Client: The target is a BrnT family toxin from Polynucleobacter tropicus: MDFEWDLAKSNACRNSRNFDFAYVIAIFVDPTLLVEHDQRWDYGEERFRALGIVEGKVYVVVFTRRDKAIRIISARRANGMEVKRYEKNSSSQR

The starting minibinder is: QPEEILRVRIPAGMSRRFLRRLIRGLQEMEAEGYSPDAMERFFAAMLALIEREEAEEEEEEQQ

The predicted pose of the binder on its target:
């Protein structure tokens, strides 16, 4: 699975949120990853939201597909409602 | 100004422990000012080392 991202955006995330995009690519090896279509179509391309866990914390990663690669656009910690949605999904898949 | 895009390949089934090890190395290179091309080359080399170590561990477990 191929991943790519803009280094400046990853650095901005690190400076403001205390983690970078490299750290959160680990959600994509989460067997209970929750992927949702992002309905904001102003981007000119389809975007998706992935909810997944790294080191016991749930993250939200916005990404798009570029050929066969996953292009990471943004990342943040999941809020309480998103954590509950992630947990409900992981229970349903077991 | 052109975007600096970093690209990495993660094999299916890679353990979270080894992935964290790869990510730490990448972050250290970025902090030392390495170019994206150099970072990508080191990431691929480190991945090859980790895949070799995982294959050796699996052989030992199959006794």

Consultant: All structures and binding effects discussed here are predictions, not measurements.

Client: How does the first trial, E4Q, fare?

Consultant: Binder loop residue E4 makes a backbone hydrogen bond with target L7. The variant scores above the start and becomes the reference, the running best on which trials build. Q4 keeps that bond and also rests against L7, while binder R20 stops packing against target E55. A neutral amide probably suits the leucine better than a charge does.

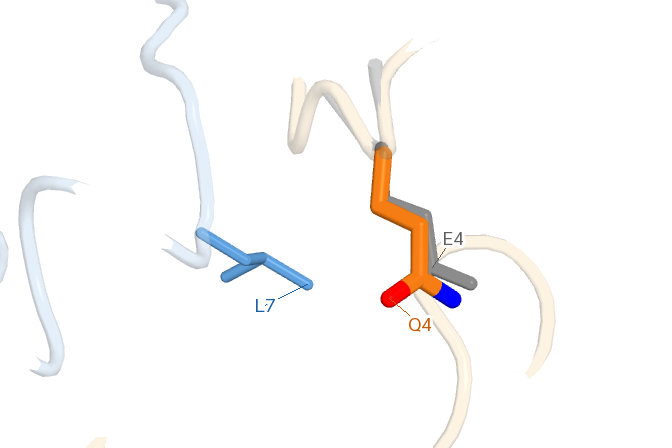
E4Q beside target L7, with the old side chain gray, the new one orange and target residues blue. Throughout, dashed lines are the polar contacts of just the one model drawn; only those that persist from model to model count as bonds in the text.

Client: What about P36Y?

Consultant: P36, in the binder's second helix, lies against target L7. Tyrosine scores far below the reference and is dropped. No reliable binding arrangement emerges, perhaps because the ring needs too much room.

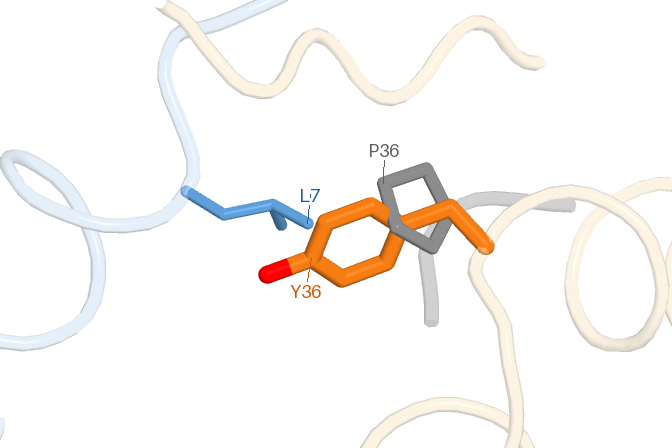
P36Y with target L7.

Client: And G25K?

Consultant: G25, in the binder's first helix, has no consistent target contact. Lysine scores far below glycine, leaving the binder's placement uncertain. The contacts do not explain this, and glycine stays.

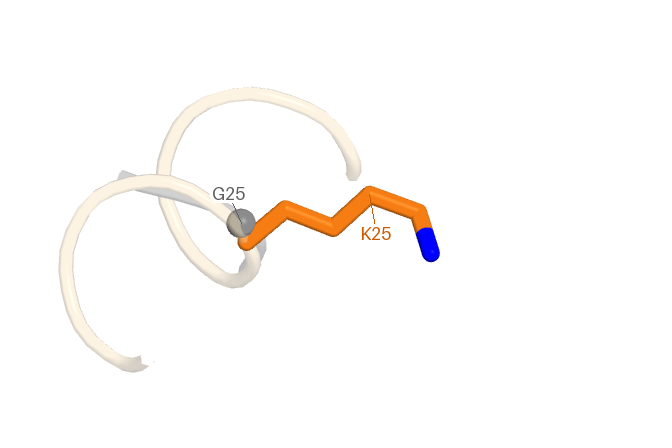
G25K overlaid on the earlier design's pose, with no target residue close enough to draw.

Client: What does E30Q do?

Consultant: E30, also in the first helix, touches target L7, hydrogen bonds to target S10 and sits near the like charge of target D20. This substitution scores below the reference and is set aside. Q30 trades those contacts for a hydrogen bond to target N11. They apparently outweigh any relief from charge repulsion.

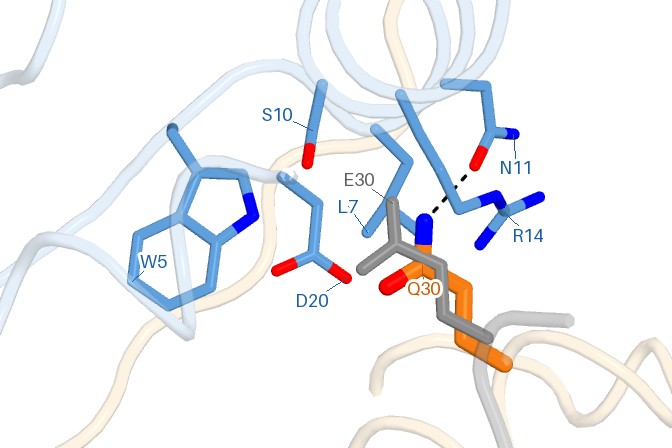
E30Q among target L7, S10, N11, R14 and D20.

Client: How about I23F?

Consultant: Binder I23 meets target A26 from the first helix. With phenylalanine, the design scores far below the reference and has no dependable fit. The rigid ring may be too bulky against the target's helix.

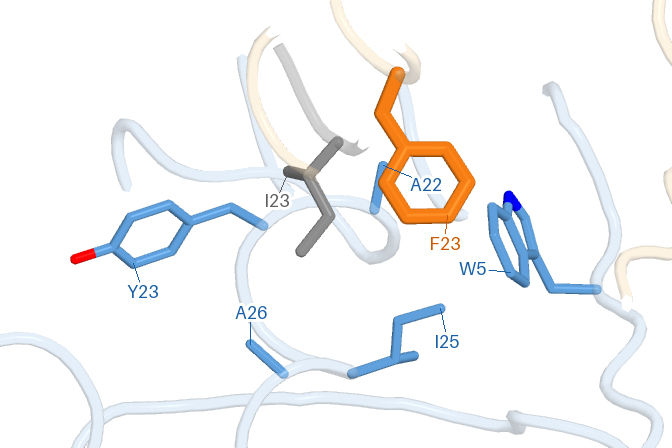
I23F with target W5, A22, Y23, I25 and A26.

Client: What happens with I10W?

Consultant: I10, on the binder's strand, forms a backbone hydrogen bond with target M1 and nestles against target F3 and I25. Tryptophan scores far below isoleucine, and the complex cannot be modelled with confidence. This hydrophobic spot probably cannot hold a double ring.

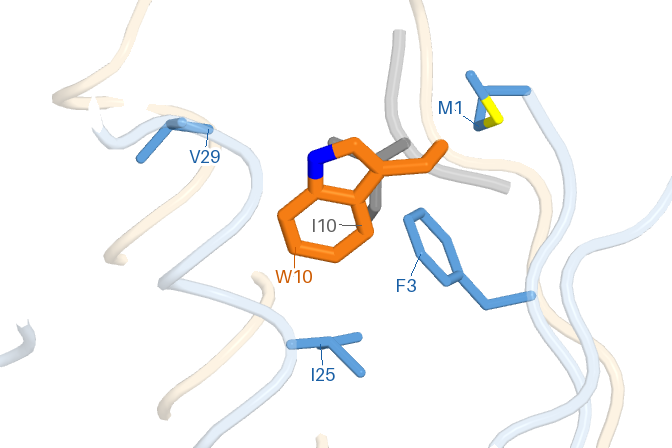
I10W with target M1, F3, I25 and V29.

Client: And Q62A?

Consultant: Q62, at the end of the binder's second helix, makes no lasting target contact. Alanine scores level with the reference and is not adopted. It makes none either, which likely explains the indifference.

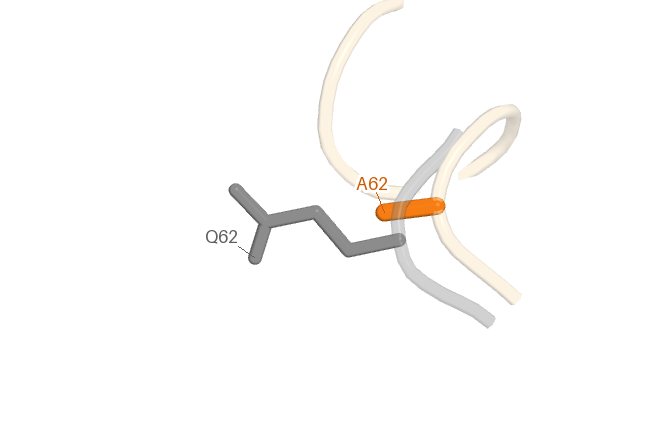
Q62A, with the old binder overlaid on the new pose and no target residue within drawing range.

Client: What about Y34L?

Consultant: Y34, in the loop between the binder's helices, has no regular partner on the target. Leucine scores far above the reference and is carried forward. L34 only grazes target L7, and binder V8 loses its packing against target F3, so the contacts hardly account for the gain. Leucine might help the loop settle.

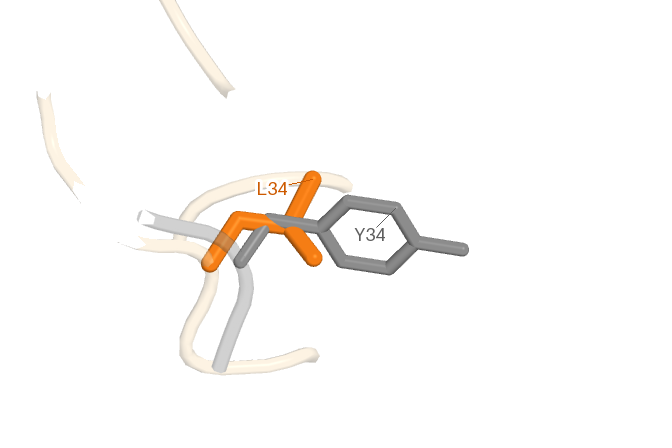
Y34L, with no target residue near enough to show.

Client: How does R9P do?

Consultant: R9, on the binder's strand, lies against target D2 and forms a salt bridge with it. The trial scores far below the new reference, with no convincing docking. Proline removes the positive charge and restricts the backbone, and either could upset the pairing of binder and target strands.

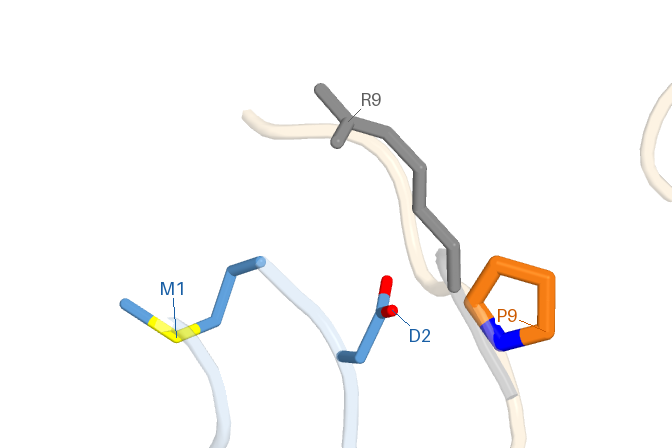
R9P with target M1 and D2.

Client: What comes of P36A?

Consultant: Binder P36 still rests against target L7. Alanine scores above proline, so this variant becomes the reference. A36 only brushes L7. Given the tyrosine result, a small side chain may let the helix approach without crowding.

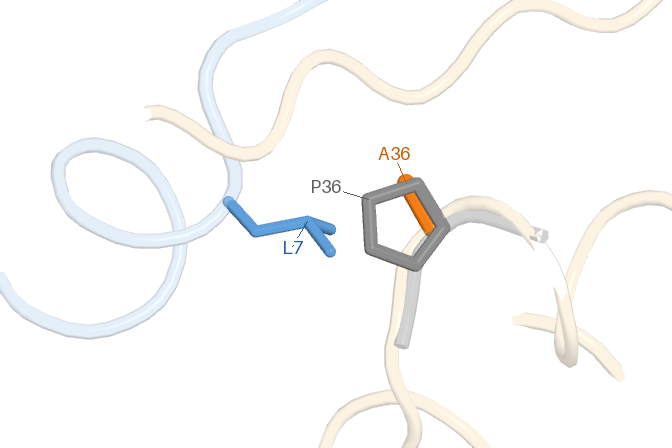
P36A with target L7.

Client: And V8I?

Consultant: Binder strand residue V8 pairs its backbone with target F3 and leans on target W5. Isoleucine scores about the same, so valine stays. I8 keeps both contacts and adds packing against F3, but binder E3 loses its salt bridge to target R71, and binder I5 its contact with target E4. Gains and losses may cancel.

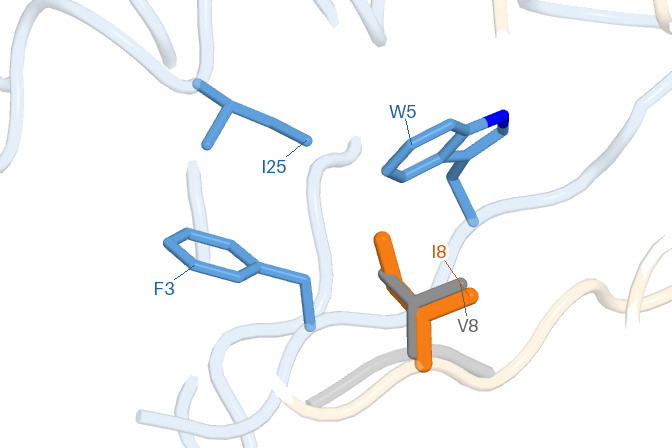
V8I with target F3, W5 and I25.

Client: What does R9P do with A36 in place?

Consultant: Binder R9 has the same packing and salt bridge with target D2. Proline again scores far below the reference, and no trustworthy pose results. The likely trouble lies in the strand, beyond the help of A36.

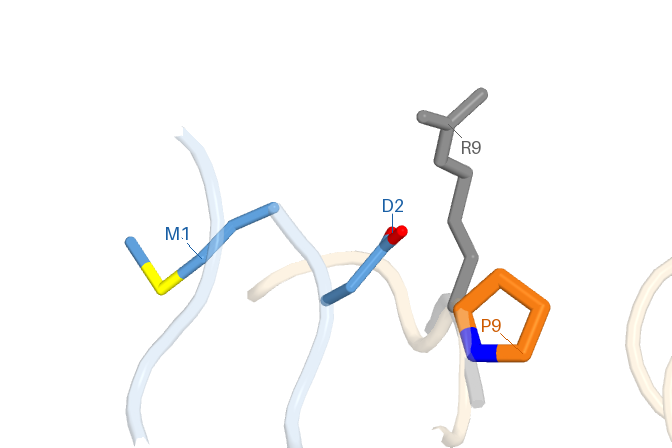
R9P in the A36 design, with target M1 and D2.

Client: How about E3P?

Consultant: Binder loop residue E3 forms a salt bridge with target R71 but lies near the negative target D6. This trial scores on a par with the reference, which stands. P3 just skims D6. Losing an attraction and a repulsion together plausibly evens out.

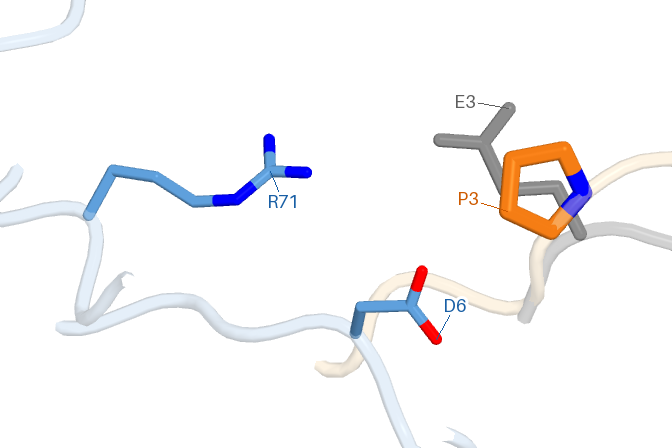
E3P with target D6 and R71.

Client: And L6G?

Consultant: L6, on the binder's strand, shares a backbone hydrogen bond with target W5 and presses against target W5 and L7. Glycine scores far below leucine, and the binding geometry becomes unclear. It probably both strips away hydrophobic packing and loosens the strand.

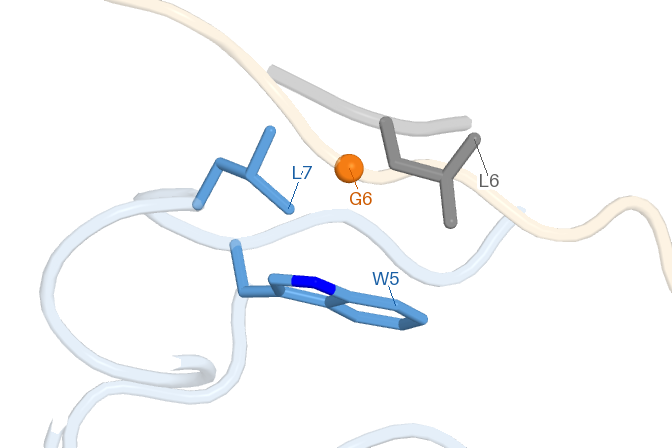
L6G with target W5 and L7.

Client: What does I23L give?

Consultant: Binder I23 contacts target A26. Leucine scores below the reference and is not kept. L23 reaches target I25 as well as A26, and binder L26 gains target W5, while binder Q27 shifts its packing from target D20 to A22. As with phenylalanine, a different shape may seat the helix less well, here despite extra contacts.

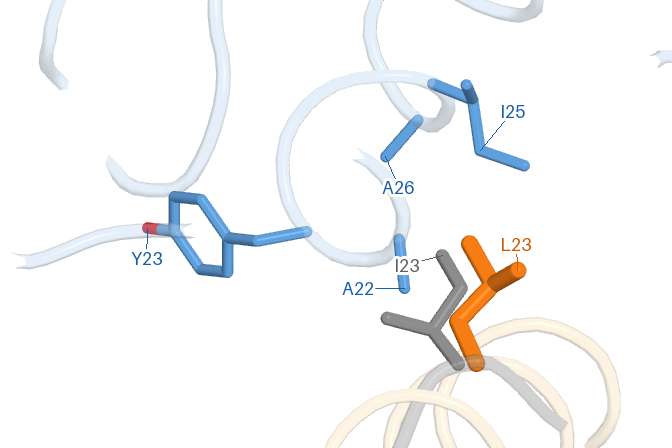
I23L with target A22, Y23, I25 and A26.

Client: What about E30W?

Consultant: Binder E30 still touches target L7 and bonds to target S10, close to target D20. Tryptophan scores far below the reference, with no well-defined placement. Together with glutamine, this suggests that the carboxylate matters, and bulk may add to the cost.

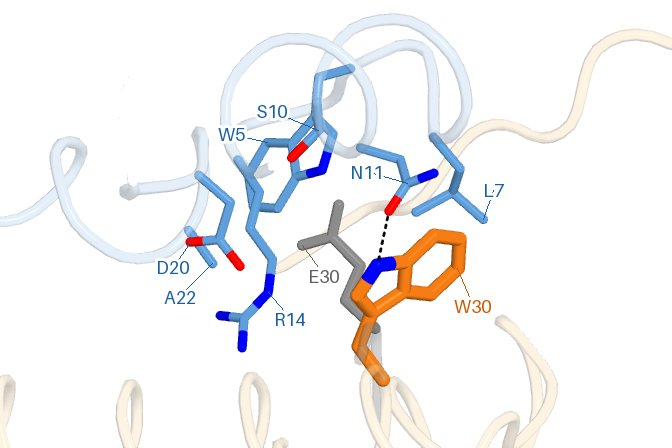
E30W among target W5, L7, S10, R14 and D20.

Client: And A36V?

Consultant: Binder A36 makes only faint contact with target L7. Valine scores below alanine, which remains. V36 touches L7 just as lightly, so its branching probably adds bulk and suits the helix less well without improving the packing.

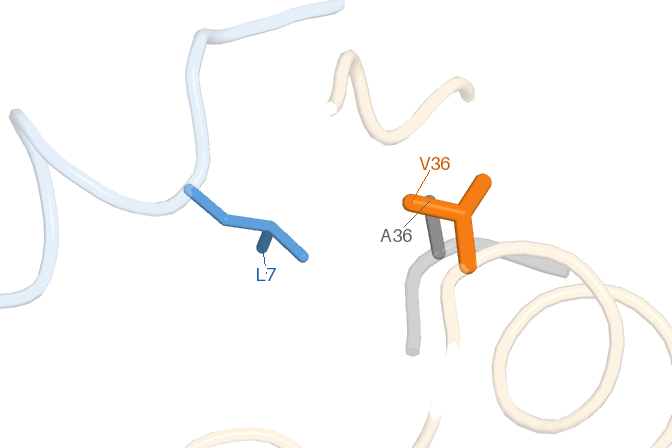
A36V with target L7.

Client: Which design is best overall?

Consultant: The one carrying E4Q/Y34L/P36A scores far above the start and has a confidently predicted interface. Its sequence is: QPEQILRVRIPAGMSRRFLRRLIRGLQEMEAEGLSADAMERFFAAMLALIEREEAEEEEEEQQ

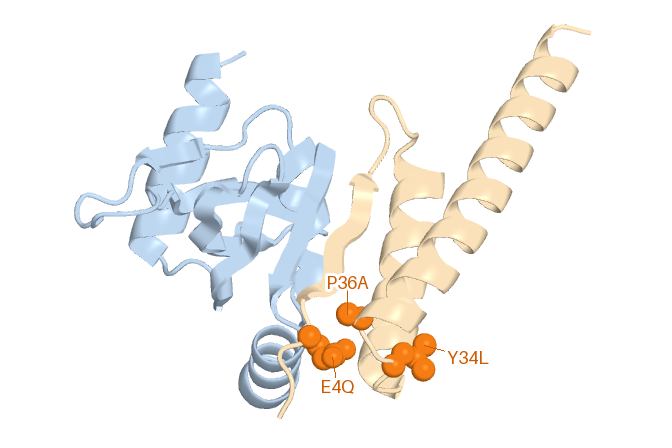
The whole final complex, with the target pale blue, the binder pale orange and side chains that differ from the start as orange spheres.

Client: What does this target want from a binder?

Consultant: The predictions favor pairing with the target's first strand, through backbone hydrogen bonds from binder Q4, L6, V8 and I10 to target L7, W5, F3 and M1, respectively. Aliphatic side chains at binder positions 6, 8 and 10 cover target W5 and F3, with valine or isoleucine serving at 8. Binder I5 adds packing, and the positive R7 and R9 meet target E4 and D2.

Along the binder's first helix, L19, I23 and L26 supply hydrophobic contacts to target V29, A26 and A22, with isoleucine preferred at 23. Binder Q27 and E30 hydrogen bond to target D20 and S10, with glutamate preferred at 30. Around target L7, the favored binder residues are neutral glutamine at 4, leucine at 34 and small alanine at 36.

The predictions argue against the aromatic rings tried at binder positions 10, 23, 30 and 36, glycine at 6 or proline at 9 in the strand, and lysine at 25, even though G25 has no consistent target contact.